# Redesigning a Nanobody Against a DinI Family Protein

The target is a DinI family protein, and the sequence used may be one domain of it. The binder is a nanobody, numbered here sequentially along the chain rather than by an antibody scheme.

Target: MKIELAIDRMKKLPDGAIPELESELLKRLSKQFDNCQLTIKRASNDGLSVFGGDKNEVEQILQETWESADEWFY

Starting design: QVQLVESGGGLVQAGGSLRLSCAASGFTGEIVRTYWYRQAPGKEREWVAAIGGSGRRTRYADSVKGRFTISRDNAKNTVYLQMNSLKPEDTAVYYCNVLEQGTPVSLAQYWGQGTQVTVSA

Predicted starting complex, target first:
Amino acid sequence: MKIELAIDRMKKLPDGAIPELESELLKRLSKQFDNCQLTIKRASNDGLSVFGGDKNEVEQILQETWESADEWFY
Amino acid sequence: QVQLVESGGGLVQAGGSLRLSCAASGFTGEIVRTYWYRQAPGKEREWVAAIGGSGRRTRYADSVKGRFTISRDNAKNTVYLQMNSLKPEDTAVYYCNVLEQGTPVSLAQYWGQGTQVTVSA
């Protein structure tokens, strides 16, 4: 499964925020899916692309990751 | 309609204290993070502190750690920045910033208008 998450480059985040998101999201994805590849990049718009898997399942994990942000996010 | 209103800025002598407030209203989604940023003249806006929606997890920039405290009053939907032992280099416009979960894929980011803090020697 290959996952690409784009974050709008106009959003201002602390310097450690993207690495922390990458680490946490990959951890959660790997608990549910085998052989996950995750790429997070800054781009002109927010976006999610999922190859070799169900986008709805990835969106659910992303939703839950943000809902629990107080536990892990910068 | 989303609103963020900062208050509590002013002129203070070095060594003094101020308490900033960021009152939030009109959010329909979950607030993921509230940040304070500051911007001094001729400099880029820099991150100062962070607090989560529950108020459990706080983080600070090294330059303010031990002097500033971020806190949250959930009943008033207001975030505070207690600034102690103020220095002239803390002089800046202070902005609150909220990340709201808009969709599963994206966060919405909102900024307040800013409040001026001036610390005289």
């Amino acid at each position: 499964m290959k996952i690409e998450l784009a974050i709008d480059r106009m959003k201002k985040l602390p310097d450690g925020a993207i690495p922390e998101l990458e680490s946490e999201l990959l951890k959660r994805l790997s608990k549910q899916f085998d052989n996950c590849q995750l790429t997070i990049k800054r781009a002109s718009n927010d976006g999610l692309s999922v190859f070799g898997g169900d986008k709805n399942e990835v969106e659910q994990i992303l939703q839950e990751t943000w809902e629990s942000a107080d536990e892990w996010f910068y | 309609q989303v609103q963020l209103v900062e208050s509590g800025g002013g002129l203070v002598q070095a060594g003094g204290s101020l308490r900033l407030s960021c009152a939030a209203s009109g959010f329909t989604g979950e607030i993921v993070r509230t940040y304070w940023y500051r911007q001094a003249p001729g400099k880029e806006r820099e991150w100062v502190a962070a607090i989560g929606g529950s108020g459990r997890r706080t983080r600070y920039a090294d330059s303010v750690k031990g002097r500033f405290t971020i806190s949250r009053d959930n009943a008033k939907n207001t975030v505070y920045l207690q600034m102690n032992s103020l220095k002239p280099e803390d002089t800046a416009v202070y902005y609150c910033n909220v990340l709201e979960q808009g969709t599963p894929v994206s966060l919405a980011q909102y900024w307040g208008q800013g409040t001026q803090v001036t610390v005289s020697a």

The site combined three surfaces of the target. One was a helix carrying E59, L62, Q63, W66, E67, A69, D70 and E71. Another was the loop from M10 to G16, with K11, K12, L13 and P14. The third was made up of the chain end at F73 and Y74, a strand edge at D46, G47 and L48, and E20 on a second helix. It was therefore a greasy, partly aromatic surface with acids on the helices and two lysines in the loop.

In the starting design, the binder's R33 formed a salt bridge with the target's D70, and its R59 formed one with E20. The binder's V32, Q101 and L107 lay against W66, V105 sat by the strand edge, and Q109 met K11 and K12. E30 placed a negative charge near the target's E67, which is also negative.

Every structure here was modelled, and every statement about binding is a computer's prediction, not a measurement.

## 1. V32I/R33F/G52T/Q109L

Given V32I/R33F/G52T/Q109L, the binder was predicted to bind the target better than the starting design, the first baseline. R33 had paired with the target's D70 and hydrogen-bonded through its side chain to the backbone of F73 and Y74. F33 gave that up and lay against P14, A69, W72 and F73. I32 kept V32's contact with W66 and reached E67. T52 replaced a backbone hydrogen bond to D70 with one from its side chain, and L109 kept the contact with K11 but lost the bond to K12's backbone. An aromatic ring probably suited the greasy pocket around position 33, though the four changes were not separated. All four were carried forward.

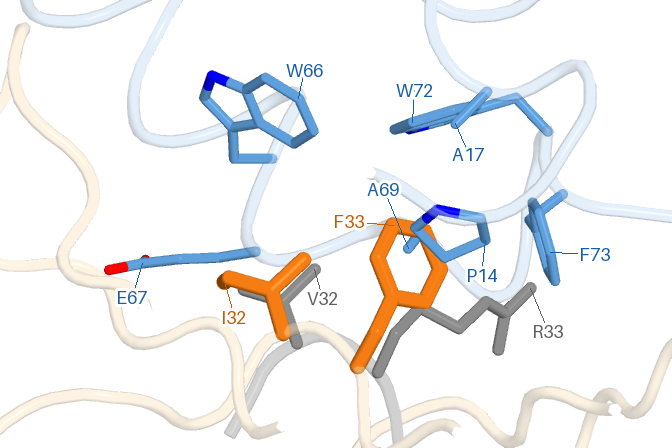
Close-up of V32I and R33F beside the target's P14, A17, W66, E67, A69, W72 and F73, with old side chains gray, new ones orange and the target blue. Each close-up shows one of several predicted models, with close polar atoms joined by dashes; the text counts only contacts that most of the models share.

## 2. S54R/L109E

S54R/L109E likely made for a looser binder than the baseline. S54 had hydrogen-bonded to the target's D70 through its side chain; R54 lay against D70 and bonded to it through its backbone instead. L109 had rested on the target's K11, whereas E109 made only slight contact with M10, K11 and K12. Both new residues carried a charge opposite to that of their neighbors on the target, so the contacts do not plainly explain the loss, nor show which change caused it. The baseline kept S54 and L109.

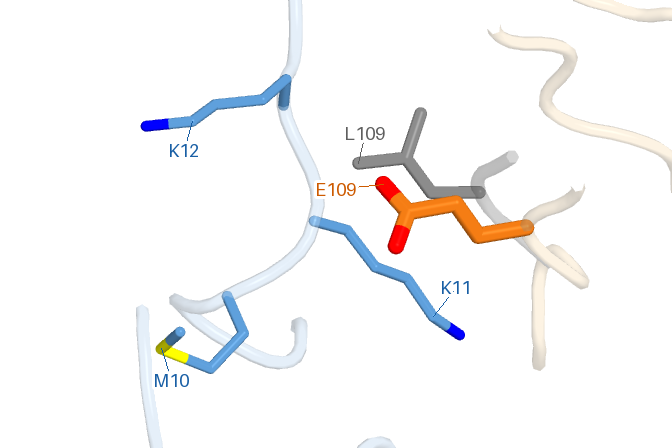
Close-up of L109E beside the target's M10, K11 and K12.

## 3. L99V/L107H

L99V/L107H, compared with the baseline, was predicted to reduce affinity for the target by a large margin. L99 had sat against the target's L13; the smaller V99 turned up against W66 instead. L107 had packed on W66 while its backbone hydrogen-bonded to K11 and D46. H107 still touched W66 and K11, but both backbone bonds were gone. Histidine is more polar than leucine, which may have suited it less to the face of W66. The pair was tested together, so the blame cannot be divided, and neither change was kept.

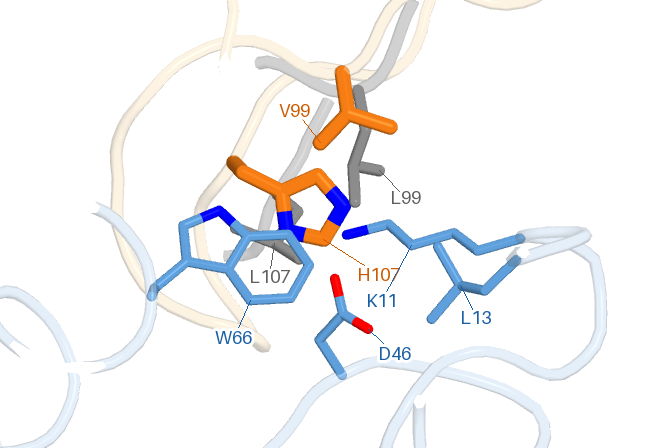
Close-up of L99V and L107H beside the target's K11, L13, D46 and W66.

## 4. Y35F/R59Q/P104I

With Y35F/R59Q/P104I in place, the design was likely a far poorer binder than the baseline. Y35 had hydrogen-bonded to the backbone of the target's K12 and touched K12, L13 and P14; F35, which lacks the hydroxyl, kept only P14. R59 had held a salt bridge with E20 and side-chain bonds to the backbone of D15 and Y74. Q59 still bonded to E20 and to Y74's backbone, but lost D15. I104 kept E59 and lost Q63. Glutamine has no charge to pair with E20, a probable part of the loss. The baseline did not change.

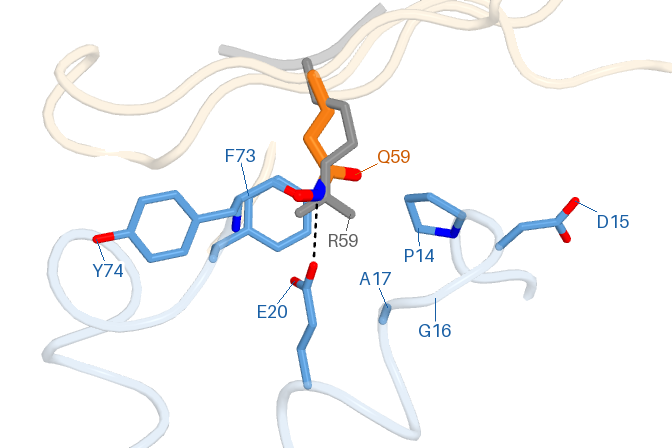
Close-up of R59Q beside the target's P14, D15, G16, A17, E20, F73 and Y74.

## 5. F33L/S106H

F33L/S106H was expected to weaken binding. F33 had touched the target's P14, A69, W72 and F73, while L33 reached only P14 and F73. At position 106, serine's contact with D46 became a hydrogen bond from histidine, which on its own looks like a gain. Leucine is smaller than phenylalanine and has no ring, so it probably covered less of this pocket. That agrees with the first round, although S106H may also have played a part. F33 and S106 stayed in the baseline.

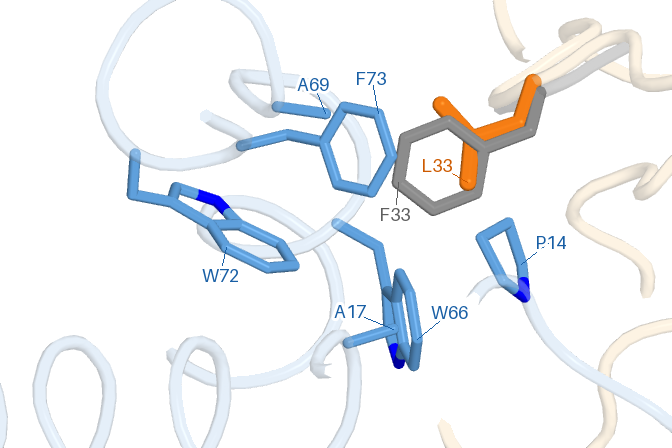
Close-up of F33L beside the target's P14, A17, W66, A69, W72 and F73.

## 6. E30P/S106R/L109E

If given E30P/S106R/L109E, the binder would likely bind the target worse than the baseline. P30 lay against the target's E67 much as E30 had. R106 made only slight contact with K11 and D46, where S106 had rested on D46. E109 this time kept its place on K11 and added a side-chain hydrogen bond to K12's backbone. Elsewhere, I32 lost its contact with E67, and Y37 its bond to L13's backbone. The new contacts at 109 look favorable, so they do not explain the result. None of the three changes was adopted.

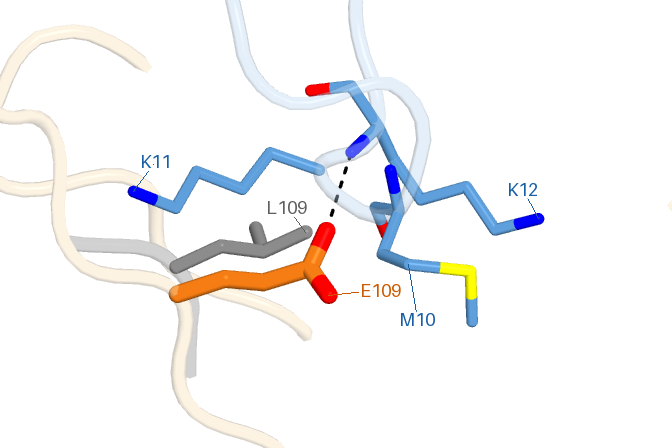
Close-up of L109E beside the target's M10, K11 and K12.

## 7. E30P/S54K/S106R

E30P/S54K/S106R likely made the binder a tighter one than the baseline. P30 again rested on the target's E67, and R106 only grazed D46. K54 lay against D70 and hydrogen-bonded to it through its backbone, replacing the side-chain bond from S54. The backbones of the binder's G55 and R56 also gained bonds to D70. A positive lysine beside a negative aspartate is a sound charge match and may have helped. P30 and R106 had also been present in the sixth round, so the two rounds differed only in K54 and in whether L109 was kept. All three changes joined the baseline.

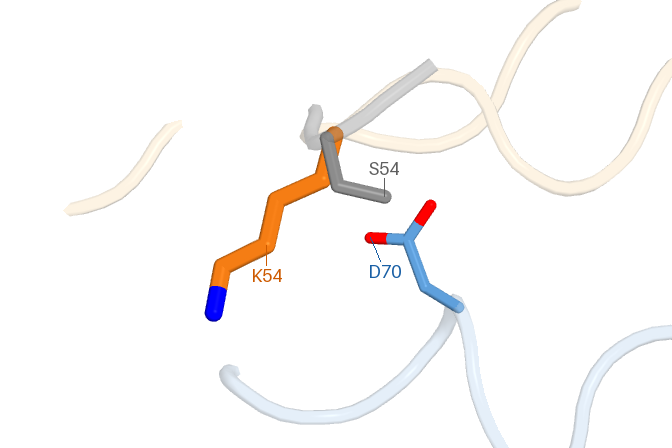
Close-up of S54K beside the target's D70.

## 8. I32Q/R57K/L109I

I32Q/R57K/L109I, compared with the baseline, was predicted to reduce affinity for the target greatly. In the baseline, I32 packed on the target's W66 and L109 on K11. R57 lay along F73 and Y74, with side-chain hydrogen bonds to F73's backbone and to Y74. For the changed design, the model settled on no trustworthy placement, so there are no new contacts to compare and no basis for choosing among the three changes. The baseline kept I32, R57 and L109.

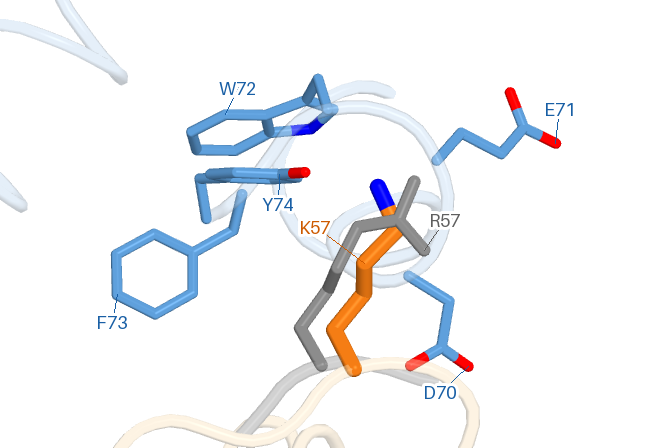
Close-up of R57K beside the target's D70, E71, W72, F73 and Y74.

## 9. G53P/R59Q/L99Y/L109E

With G53P/R59Q/L99Y/L109E, the result was likely a far poorer binder than the baseline. P53 gained contact with the target's A69, and Y99 settled on K11 with a side-chain hydrogen bond to K12's backbone, where L99 had touched the loop only lightly. Against those gains, E109 lost its steady hold on K11. Q59 kept its bond to D15's backbone but lost both the one to Y74's backbone and the salt bridge with E20. Losing that charge pair again probably mattered, though four changes came at once. None was retained.

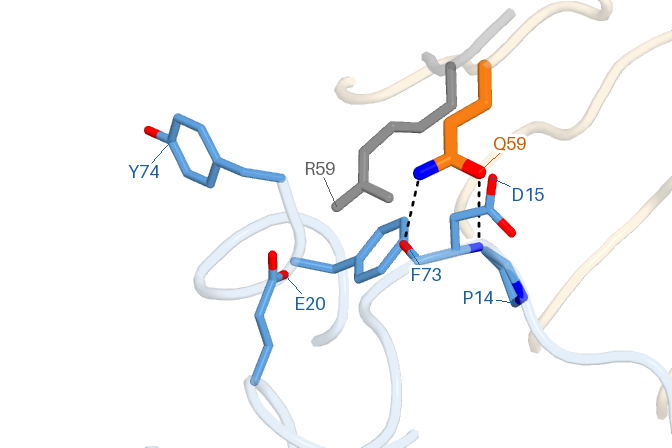
Close-up of R59Q beside the target's P14, D15, E20, F73 and Y74.

## 10. I32H/R57K/R59S/L109T

I32H/R57K/R59S/L109T was expected to weaken binding severely. H32 still touched the target's W66 and added E67, and T109 stayed on K11. K57 remained against F73 and Y74 but lost R57's side-chain hydrogen bonds to them. S59 had no steady contact at all, so the salt bridge with E20, the bonds to the backbone of D15 and Y74, and the contact with F73 all disappeared. Serine is short and uncharged, and so a poor stand-in for arginine there. The individual shares remain unknown, and the baseline stood.

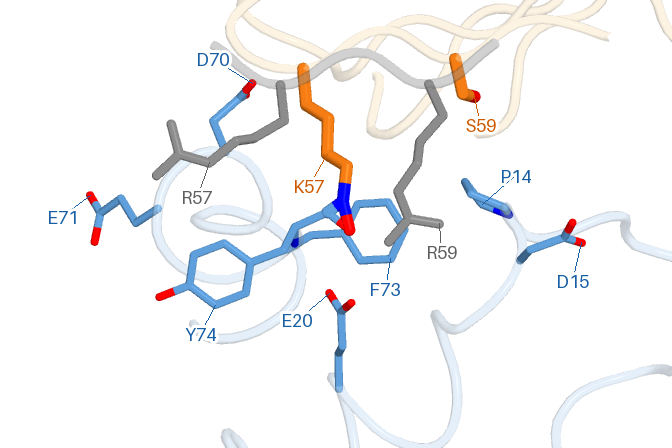
Close-up of R57K and R59S beside the target's P14, D15, E20, D70, E71, F73 and Y74.

## 11. R57N/L107G

Given R57N/L107G, the binder would likely bind the target far worse than the baseline. The baseline's R57 held F73 and Y74 at the target's chain end. Its L107 packed on W66 while bonding through its backbone to K11 and D46. The changed design had no reliable modelled placement, so what became of these contacts is unknown. Both replacements are smaller, and glycine has no side chain to lay on W66, but that is only a possible reason. R57 and L107 were kept.

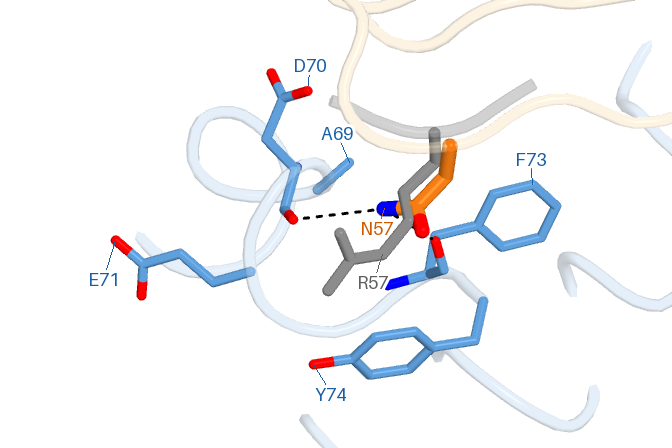
Close-up of R57N beside the target's A69, D70, E71, F73 and Y74.

## 12. R59Y/L107Y

R59Y/L107Y likely made for a much looser binder than the baseline. The first change replaced the arginine that paired with the target's E20; the second put a large ring where L107 had packed on W66. Once more the model gave no dependable placement, so the contacts cannot explain the result. Tyrosine carries no positive charge for E20, which may account for some of the loss, but the effect of Y107 cannot be separated from it. Neither tyrosine was carried forward.

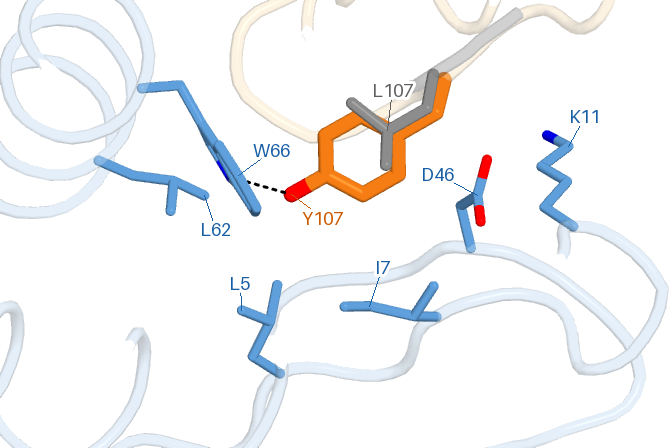
Close-up of L107Y beside the target's L5, I7, K11, D46, L62 and W66.

## 13. G53A/R56G

G53A/R56G, compared with the baseline, was predicted to reduce affinity for the target. A53 sat near the target's D70 with only slight contact, as G53 had. G56 kept the backbone hydrogen bond to D70 but lost the packing of R56 against it. The neighboring R57 partly compensated, gaining contact with D70 and a side-chain bond to its backbone. Glycine has no side chain to rest on D70, a likely reason for the loss if R56G was responsible. The baseline kept G53 and R56.

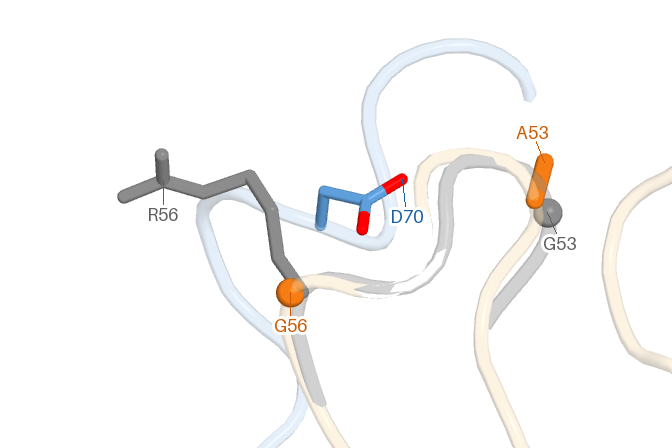
Close-up of G53A and R56G beside the target's D70.

## 14. T52S/V105L

With T52S/V105L, the design was likely a far poorer binder than the baseline. S52 kept threonine's hydrogen bond to the target's D70 but lost the contact with F73. V105 had touched D46, G47, L48 and E59; L105 kept only L48 and E59. Serine lacks threonine's methyl group, which may explain the lost contact with F73. These losses look small beside so large a predicted drop, so the contacts tell only part of the story. T52 and V105 remained.

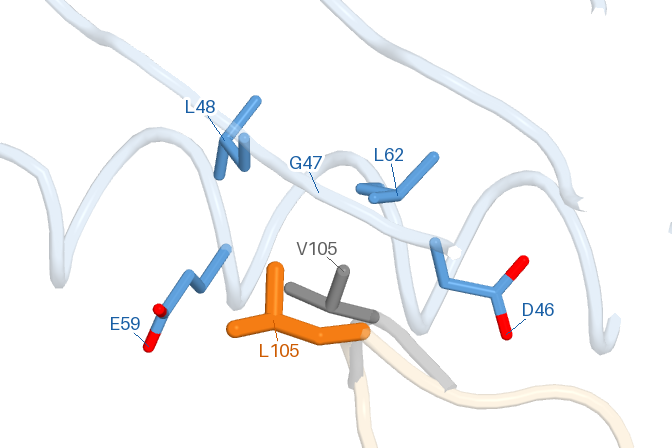
Close-up of V105L beside the target's D46, G47, L48, E59 and L62.

## 15. Q101L/G102L

Q101L/G102L was expected to improve binding over the baseline. L101 touched the same target residues as Q101 had, Q63 and W66, while L102, like G102 before it, had no steady contact. Elsewhere, R57 gained a side-chain hydrogen bond to D70's backbone, and L109 spread onto K12. Leucine is greasier than glutamine and so probably a better match for W66, but the two leucines were not tested apart. Both entered the baseline.

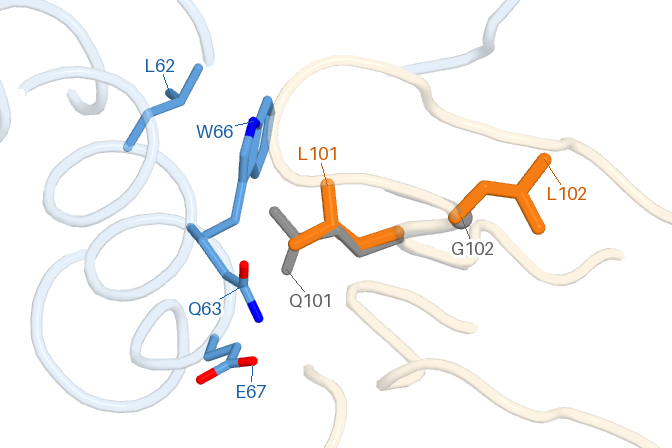
Close-up of Q101L and G102L beside the target's L62, Q63, W66 and E67.

## 16. R57Y/R59K/V105T/L109F

Given R57Y/R59K/V105T/L109F, the binder would likely bind the target far worse than the baseline. Y57 still lay against D70, F73 and Y74 but lost arginine's side-chain bonds to the backbone of D70 and F73. K59 kept D15's backbone and F73, but not Y74's backbone or the salt bridge with E20. T105 held only L48, while F109 matched L109 on K11 and K12. Lysine has fewer hydrogen-bonding groups than arginine, which may be why a positive charge alone did not preserve the network at 59. The baseline was unchanged.

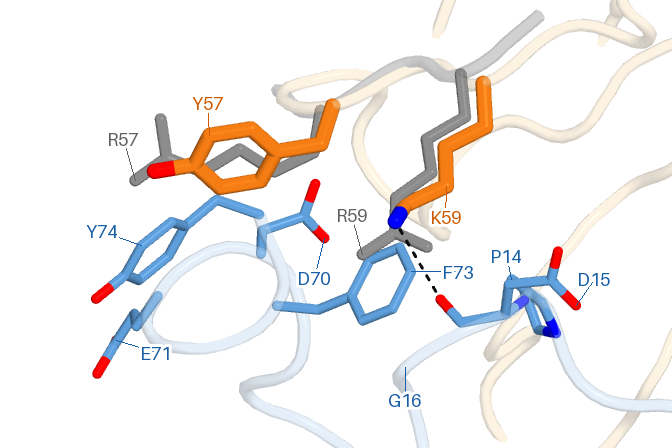
Close-up of R57Y and R59K beside the target's P14, D15, G16, D70, E71, F73 and Y74.

## 17. K54P/N97L/L99S

K54P/N97L/L99S likely made for a looser binder than the baseline. P54 still touched the target's D70 but lost K54's backbone hydrogen bond, and G55 lost its own bond to D70. L97 gained contact with K12, while S99 gave up L99's light touch on the loop. Proline has no charge to offer D70, a plausible reason for part of the loss, though the three changes were not separated. None was kept.

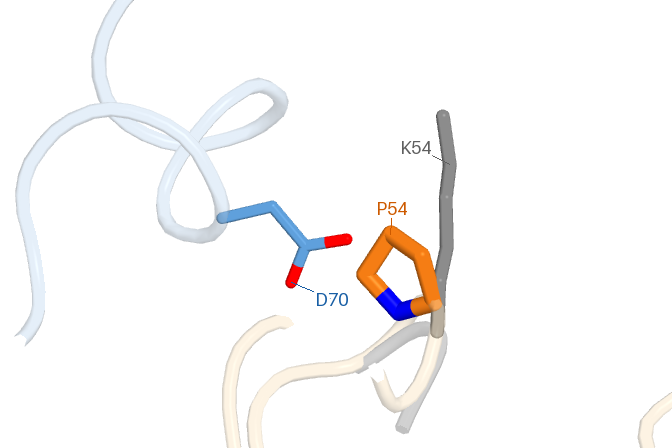
Close-up of K54P beside the target's D70.

## The final design and what this target wants

The best design overall was the one reached in the fifteenth round. It carried E30P, V32I, R33F, G52T, S54K, Q101L, G102L, S106R and Q109L, and was predicted to bind far better than the starting design.

Final design: QVQLVESGGGLVQAGGSLRLSCAASGFTGPIIFTYWYRQAPGKEREWVAAITGKGRRTRYADSVKGRFTISRDNAKNTVYLQMNSLKPEDTAVYYCNVLELLTPVRLALYWGQGTQVTVSA

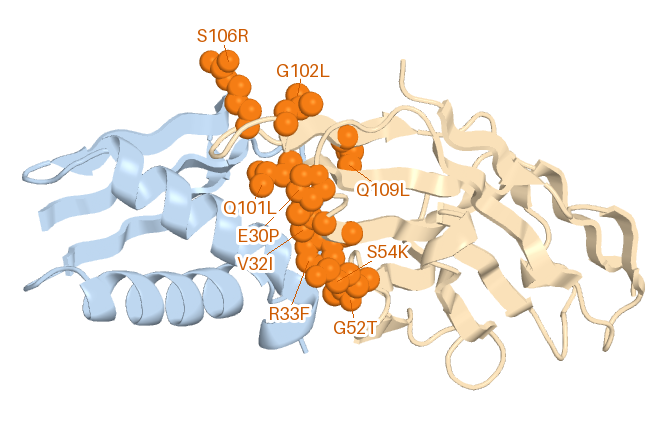
The whole final complex, with the target pale blue, the binder pale orange, and the side chains that differ from the start shown as orange spheres.

The predictions favor a binder that pairs greasy contacts with well-placed arginines. Around the target's W66, they favor leucine at 101 and 107 and isoleucine at 32. Every replacement tried at 107 came with a large predicted loss, as did the polar ones at 32, though always alongside other changes. Near P14 and F73, position 33 appears to want an aromatic ring, and Y35 is best left alone.

Arginine at 59 has the most consistent support: glutamine, serine, tyrosine and lysine all appeared in much poorer designs, and wherever contacts could be read, the salt bridge with E20 was gone. R57 showed a similar pattern at the target's chain end. Around D70, the predictions favor threonine at 52, lysine at 54 and arginine at 56; arginine at 54 was tried only together with L109E, so it remains unsettled.

Valine at 105 suits the strand edge, and leucine at 109 suits the lysine loop. Glutamate at 109 is best avoided, since it appeared only in poorer designs, even when its contacts looked good. P30, L102 and R106 came along with improvements, but their own contributions are unproven.